Interviewer: The target is a DUF59 domain-containing protein from Alphaproteobacteria: MAQRQVEAIVAAIADIYGAPNESGMLCCTLEAVNAGGTDVSIQVMADSINISPYPYSEEPLTRLELSGALEELEDMELELVDWDANAFATVGTAGNEPVDVARLVDETFTKVLGCDAGYDPRATTEDLG

The starting antibody Fv is: VH: QVQLQQSGPGLVKPSQTLSLTCGISGDSVDSKRSAWNWLRQSPSRGLEWLGRTYYRKRWHNDYAVSMKSRITINPDTSRNQFSLQLNSVTPEDTAVYYCARAYLSVGDVSQNFIEVWGRGTLVTVSS VL: QSVLTQPPSASGTPGQRVTISCSGSSSDDDIIGVNWYQQVPGKPPKLLIYYNMLRHSGVSDRFSGSKSGTSASLAISGLQSEDEADYYCEAWDTSNGDAVFGGGTKLTVL

Predicted structure:
């Protein structure tokens, strides 16, 4: 269920937004396998997420809008940071509550990366410093 | 920083309407990220959520199931405040009443993280 | 109809770890994103933990939250005398569109 995924994602990324990440260098990589059998991932950092692979030629914020991933995320403040068509997309999330970032991540897995509603995100946290 | 200032009478007679007002500073009552809540607390009933109002494309109200028949919460954008009216009060409505600001999360799940609380107003319902 | 049940009291000595439970109905999928509040006598409640385990800004890391199945927990490590207060859990009832509070737990520091 979507709520179970969101709860799991919140638990996985909580340290990104708390005291353990005082340096700002923690990264949580969430991995899944989509309906087509492709490995997909979203990395969460304090001020951004990185979507890999990003299998589109459209600008990432436009793609998020067209997919409907932003439909329920009323006026989230997002910034395009960097991207490369058919490779990756990095979207700035600074100023958003962790639960809202988690919902964006869940919506991106299902609506942009093609995961089924029951997908199982697996989390690994590392210090990039 | 958001601050809340409550006003309203502390004594109300049975069968009358309880009316309270909460002024807001540091935020706007029509902020998309905020929900404006009323709660109350009494020794016999503990802490009870009464309802909220918030603006997302239009004004929305959610009221506790137990209160729906008697409660109205109204925003006032010109004064940057919101009010509680509770009709037909009885002595069981005697409580400390709080107004509060909650962060209103996104998505299809209504979350209500009540971050800022008013100081409370004791309202006594007695002859 | 969601009901949140807390023990009416809890106690501990300085330096100990104390947990306070918050249990929903047997159908646990309706309890999503449990919030925890501290209330010192004479003051309004203060948000400690939201969405099961996220710590609100300025709250000591001695406070932590968790959820498993139908049950949520607030833990206080390194107990101090200023932790003596009432603690409430709260969750949104999506079926009714209202917020539900637990009955509160009075924590005594011995």
């Amino acid at each position: 269920m979507a709520q179970r995924q969101v709860e799991a994602i919140v638990a996985a990324i909580a340290d990104i937004y708390g005291a353990p990440n005082e340096s700002g260098m923690l990264c949580c990589t969430l991995e899944a396998v989509n309906a087509g059998g492709t490995d997909v991932s979203i990395q969460v950092m304090a001020d951004s997420i990185n979507i890999s692979p990003y299998p589109y030629s459209e600008e990432p914020l436009t793609r998020l809008e067209l997919s409907g991933a932003l439909e329920e995320l009323e006026d989230m403040e997002l910034e395009l940071v960097d991207w490369d068509a058919n490779a990756f997309a990095t979207v700035g999330t600074a100023g958003n509550e962790p639960v809202d970032v988690a919902r964006l991540v869940d919506e991106t897995f299902t609506k942009v990366l093609g995961c089924d509603a029951g997908y199982d995100p697996r989390a690994t946290t590392e210090d990039l410093g | 920083q958001v601050q809340l200032q409550q006003s309203g009478p502390g004594l109300v007679k049975p069968s009358q309407t309880l009316s309270l007002t909460c002024g807001i500073s540091g935020d706007s009552v029509d902020s998309k990220r905020s929900a404006w809540n009323w709660l109350r607390q009494s020794p016999s009933r503990g802490l009870e959520w009464l309802g909220r109002t918030y603006y997302r494309k239009r004004w929305h109200n959610d009221y506790a199931v137990s209160m729906k028949s008697r409660i109205t919460i109204n925003p006032d954008t010109s004064r940057n405040q919101f009010s509680l009216q509770l009709n037909s009060v009885t002595p069981e409505d005697t409580a400390v009443y709080y107004c509060a600001r909650a962060y209103l999360s996104v998505g299809d799940v209504s979350q209500n993280f009540i971050e800022v609380w008013g100081r409370g107003t004791l309202v006594t319902v007695s002859s | 109809q969601s009901v949140l049940t807390q023990p009416p009291s809890a106690s501990g000595t300085p330096g100990q770890r104390v947990t306070i439970s918050c249990s929903g109905s047997s159908s646990d999928d309706d309890i999503i994103g449990v919030n925890w509040y501290q209330q010192v006598p004479g003051k309004p409640p203060k948000l400690l933990i939201y969405y099961n385990m996220l710590r609100h800004s300025g709250v000591s890391d001695r406070f932590s939250g968790s959820k498993s199945g139908t049950s949520a927990s607030l833990a206080i490590s390194g107990l101090q005398s200023e932790d003596e207060a009432d603690y409430y859990c709260e969750a949104w009832d999506t079926s009714n569109g209202d917020a539900v509070f637990g009955g509160g737990t009075k924590l005594t520091v011995l």

Where do they meet?

Designer: At target helix residues spanning Q3 to A14 and P98 to R103, plus loop residues E72 to E77, N96 and E97. HC and LC mark the binder's heavy and light chains, unprefixed residues are the target's, and each chain is numbered sequentially. All structures and binding outcomes here are computed, not measured.

Interviewer: What does HC Y103H + LC M53L + LC L54W do?

Designer: HC Y103 touches E97 and hydrogen-bonds to D100; LC M53 covers A11 and A14, and LC L54 meets V10, A14 and P98. Predicted binding is far weaker. No reliable pose emerges, though a lost hydrogen bond or crowding by tryptophan could contribute.

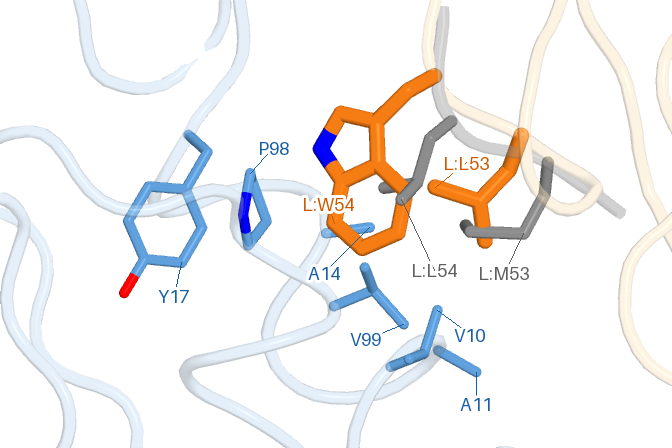
LC L54W + LC M53L near V10, A11, A14 and P98, with old side chains gray, new ones orange and target residues blue. Throughout, dashed lines are the polar contacts of just the one model drawn; the description keeps to bonds found in a majority of the models.

Interviewer: And HC K32H + HC D108E?

Designer: The lysine forms a salt bridge with D75, while the aspartate grazes Q3, E72 and R103. Predicted binding is essentially unchanged, so the start remains the incumbent. Histidine touches D75 without the bridge, glutamate hydrogen-bonds to Q3, and HC K57 reaches E74. Gains and losses may cancel.

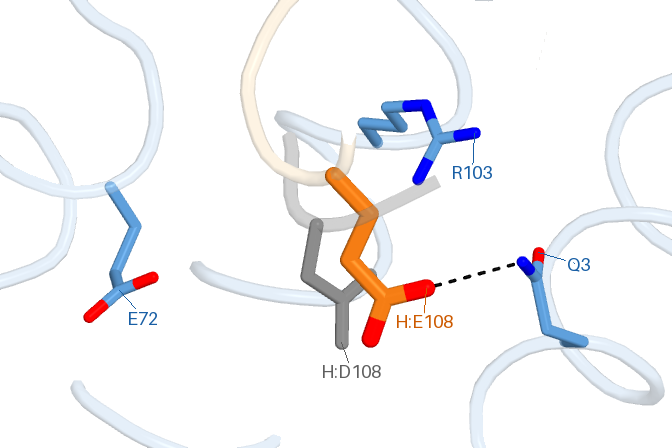
HC D108E beside Q3, E72 and R103.

Interviewer: What about HC Y103I + LC D29I + LC Y51R?

Designer: HC Y103 engages E97 and D100, LC D29 pairs with R4, and LC Y51 lies across E7, V10 and V99. This variant is predicted to bind far worse. Its placement is uncertain, plausibly because two aromatic surfaces and a charge pair disappear together.

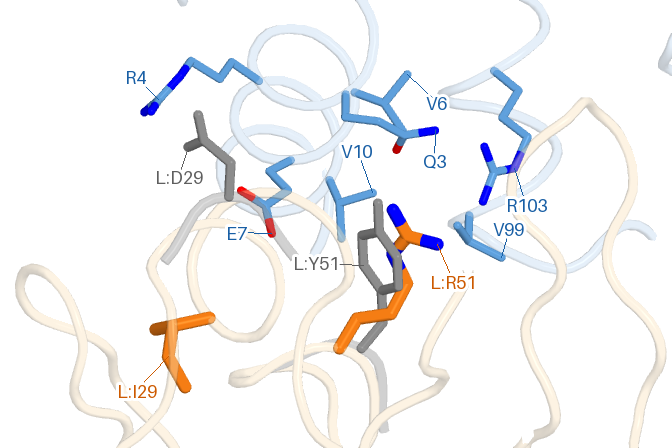
LC Y51R + LC D29I overlaid on the incumbent's pose, near R4, E7, V10 and V99.

Interviewer: How does HC V109S + LC G33R fare?

Designer: The valine has no lasting target contact, and the glycine brushes E7. Predicted binding is greatly reduced. Arginine may be too large here, but there is no dependable pose to show it.

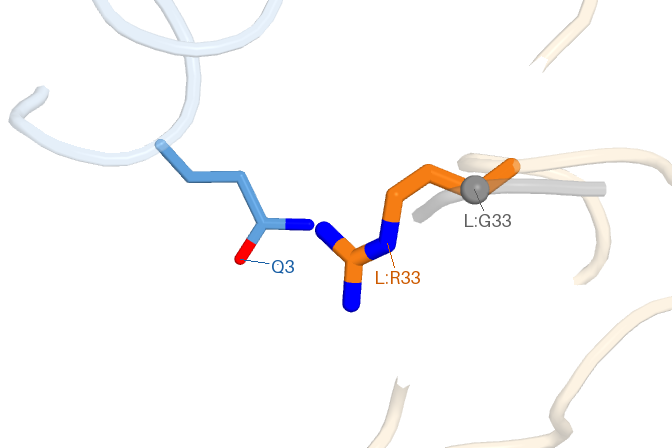
LC G33R near Q3.

Interviewer: And the trial of HC K32T + HC Q111D + LC M53L?

Designer: The lysine pairs with D75, the glutamine skims R103, and the methionine rests on A11 and A14. Predicted binding is stronger, making this the incumbent. Threonine hydrogen-bonds to D75, aspartate forms a salt bridge with R103, and leucine covers both alanines, although LC D29 loses its bridge to R4. The new charge pair may help, but no change is isolated.

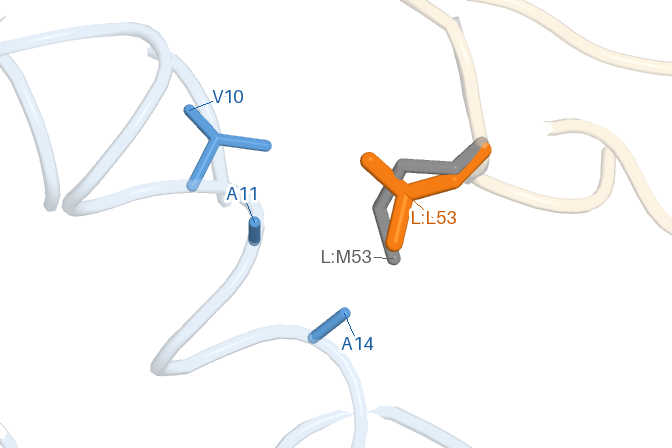
LC M53L with V10, A11 and A14.

Interviewer: What comes of HC F113W + LC H56P?

Designer: The phenylalanine, in CDR-H3, sits against V99; the histidine makes no consistent contact. Predicted binding is improved, and both changes carry forward. Tryptophan spans E97 and V99, and LC Y50 also settles against E97, while HC S105 loses its hydrogen bond to D100. The broader ring probably adds packing, though proline could contribute indirectly.

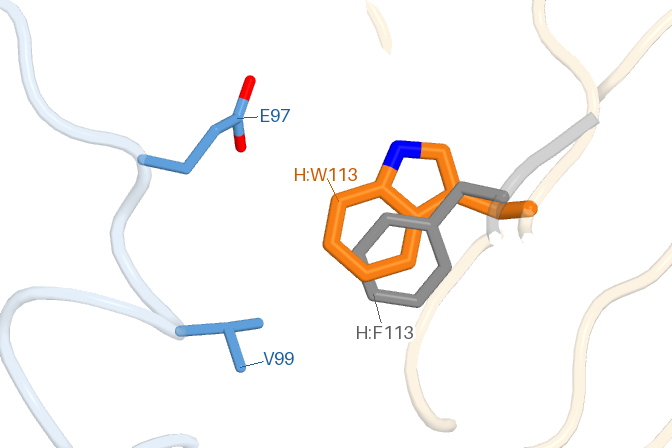
HC F113W beside E97 and V99.

Interviewer: What about LC L53F alone?

Designer: This CDR-L2 leucine contacts A11 and A14. The variant is inferior by the score. Phenylalanine retains only A11, and the backbone hydrogen bond between HC G107 and E72 disappears. A rigid ring seems to suit this alanine patch less than an aliphatic chain does.

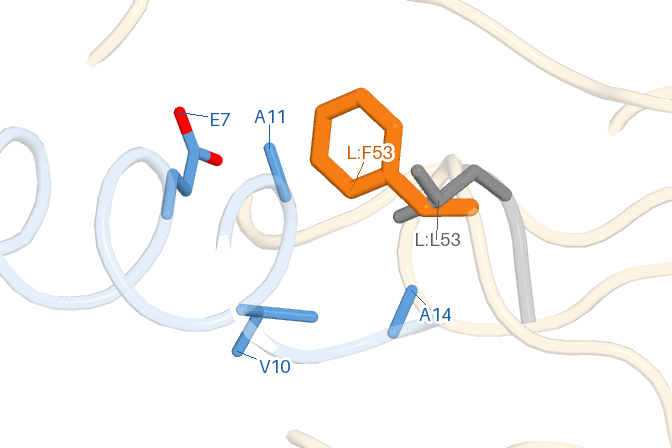
LC L53F with E7, V10, A11 and A14.

Interviewer: And HC R33K + LC G33A + LC D98A?

Designer: The arginine hydrogen-bonds to the D75 backbone, the glycine grazes E7, and the aspartate has no regular target partner. Predicted binding is about the same, so the incumbent stays. None of the replacements holds a contact, suggesting the arginine's bond is dispensable.

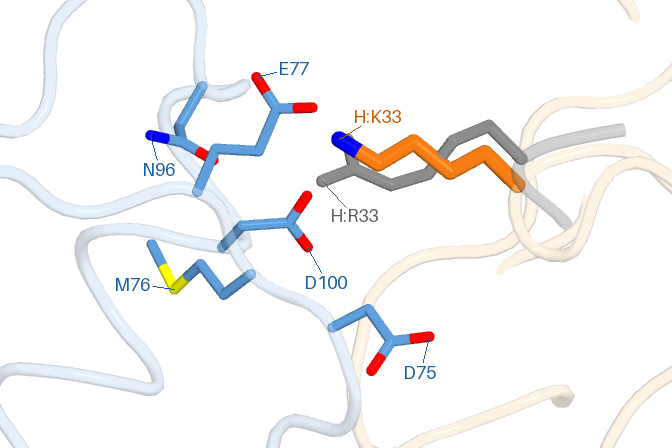
HC R33K near D75, M76 and E77.

Interviewer: How about HC D111L + LC L53F?

Designer: The aspartate pairs with R103, and the leucine covers A11 and A14. This design is predicted to bind worse. HC L111 only brushes V99 and R103, while the phenylalanine meets V10 and A11. HC S105 regains D100, but HC D108 loses its own packing and salt bridge with R103. Losing charge pairs may hurt, although LC L53F is already unfavorable alone.

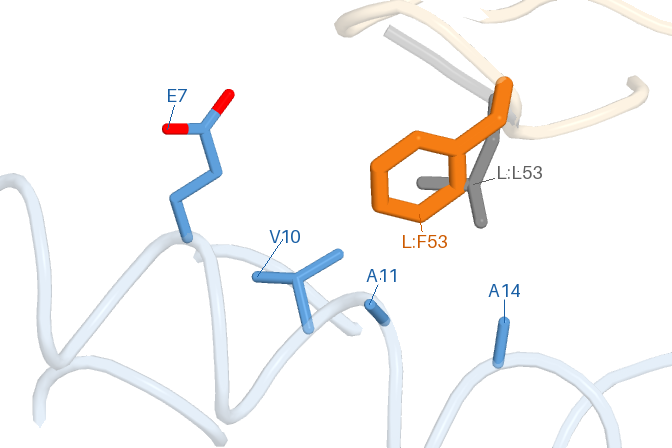
LC L53F beside E7, V10, A11 and A14.

Interviewer: What happens with HC D111K + LC G33S?

Designer: The aspartate bridges to R103, and the glycine lightly touches E7. Predicted binding is much weaker. No trustworthy pose results; repulsion between lysine and R103 is plausible, but serine may share the blame.

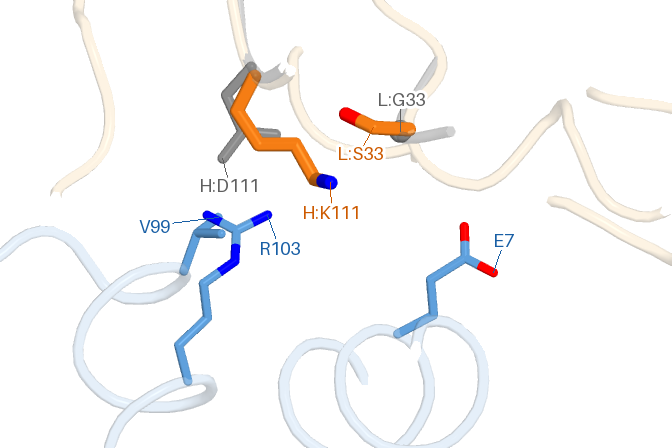
HC D111K + LC G33S overlaid on the incumbent's pose, with E7, V99 and R103.

Interviewer: And LC I32A + LC G33P?

Designer: In CDR-L1, the isoleucine leans on Q3 and the glycine skims E7. The pair is predicted to bind better and becomes the incumbent. Alanine hardly reaches Q3, but proline lies against both Q3 and E7. HC S105 recovers its bond to D100, while HC G107 loses its bond to E72. Proline may take over the packing and stiffen the loop, with alanine making room.

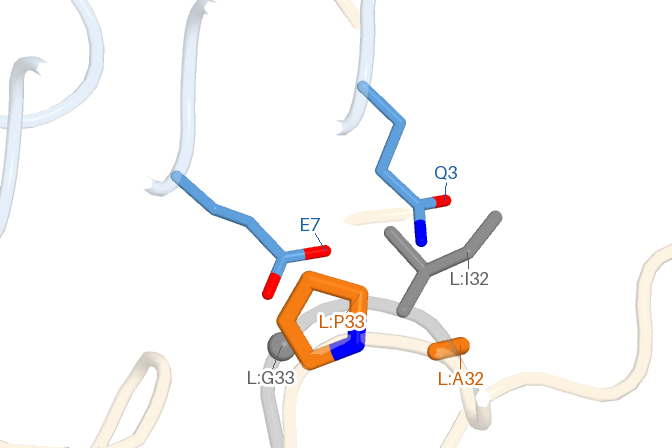
LC G33P + LC I32A beside Q3 and E7.

Interviewer: What does LC I31P + LC Y51G give?

Designer: The isoleucine grazes Q3 and E7; the tyrosine covers E7, V10 and V99. Predicted binding is sharply reduced. The binder has no convincing placement. Removing the ring probably leaves a gap, and this proline might distort its loop.

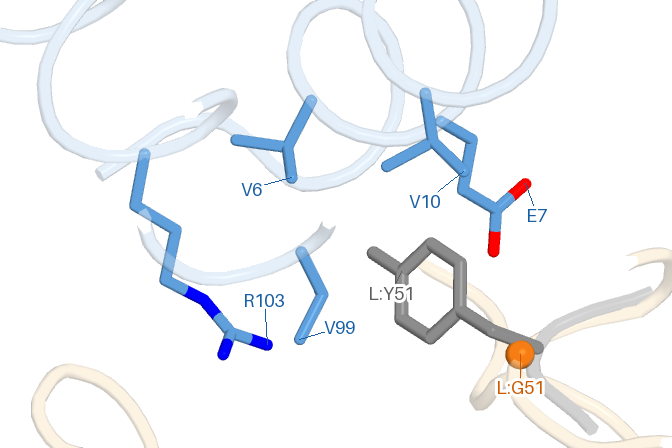
LC Y51G near E7, V10 and V99.

Interviewer: And HC R33K + LC I31L?

Designer: The arginine bonds to the D75 backbone, and the isoleucine brushes Q3 and E7. The result is roughly level by the score, so neither change is kept. Lysine skims D75 and E77, and leucine makes the same faint contacts as isoleucine. Both positions appear peripheral.

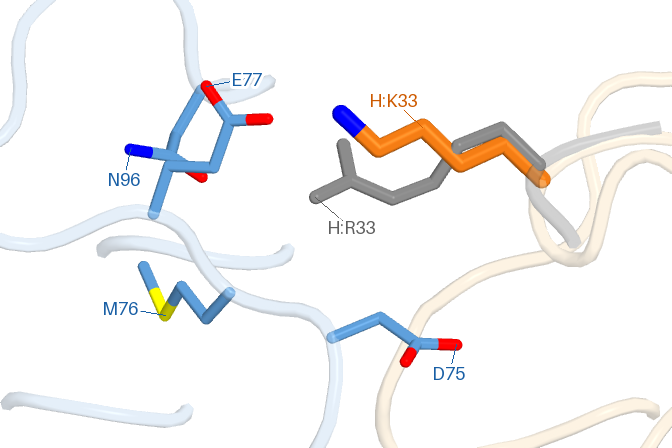
HC R33K with D75, M76, E77 and N96.

Interviewer: What about LC A99M?

Designer: This CDR-L3 alanine has no persistent target contact. Predicted binding is stronger, and the change stays. Methionine has none either, while HC S105 loses a hydrogen bond to R103 and HC D108 loses packing there. The contacts do not explain the gain.

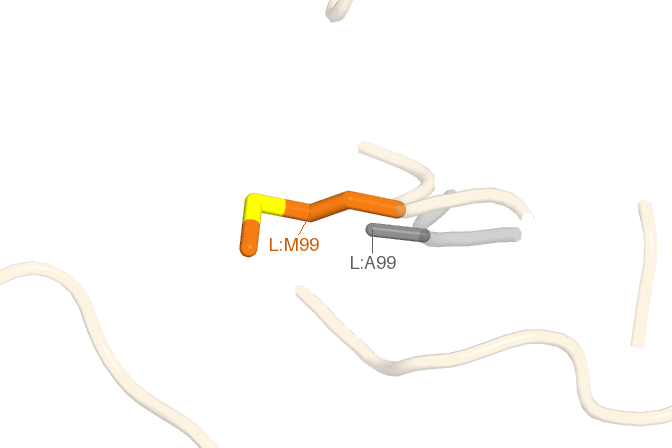
LC A99M, with no target residue close enough to draw.

Interviewer: Which design is best overall?

Designer: The one carrying HC K32T + HC Q111D + HC F113W + LC I32A + LC G33P + LC M53L + LC H56P + LC A99M. It is predicted to bind far better than the start, with a confidently modeled interface: VH: QVQLQQSGPGLVKPSQTLSLTCGISGDSVDSTRSAWNWLRQSPSRGLEWLGRTYYRKRWHNDYAVSMKSRITINPDTSRNQFSLQLNSVTPEDTAVYYCARAYLSVGDVSDNWIEVWGRGTLVTVSS VL: QSVLTQPPSASGTPGQRVTISCSGSSSDDDIAPVNWYQQVPGKPPKLLIYYNLLRPSGVSDRFSGSKSGTSASLAISGLQSEDEADYYCEAWDTSNGDMVFGGGTKLTVL

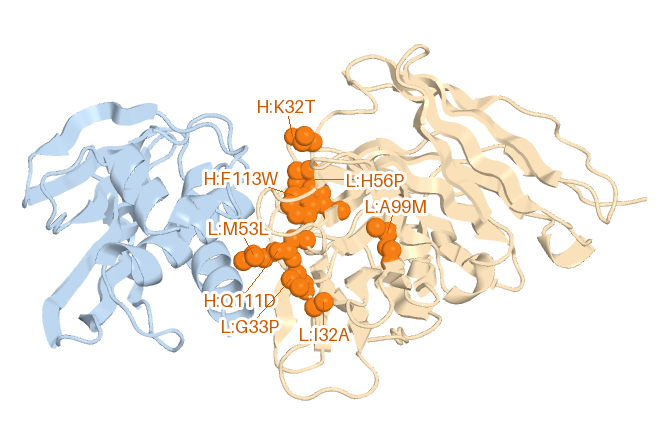
The final complex, with the target pale blue, the binder pale orange and changed side chains as orange spheres.

Interviewer: So what does this target want from a binder?

Designer: The predictions favor an aromatic core: HC Y103 at E97 and D100, HC W113 over E97 and V99, and LC Y51 across E7, V10 and V99. Around it they favor aliphatic residues: HC V106 on L73, LC P33 against Q3 and E7, and LC L53 and LC L54 along V10, A11 and A14. Complementary charges complete the interface, with HC D111 facing R103, LC D30 facing R4 and LC K67 facing E7.

They disfavor phenylalanine at LC 53. With less certainty, since these changes come in combinations, they also disfavor replacing either core tyrosine, removing the acid at HC 111, or placing arginine at LC 33.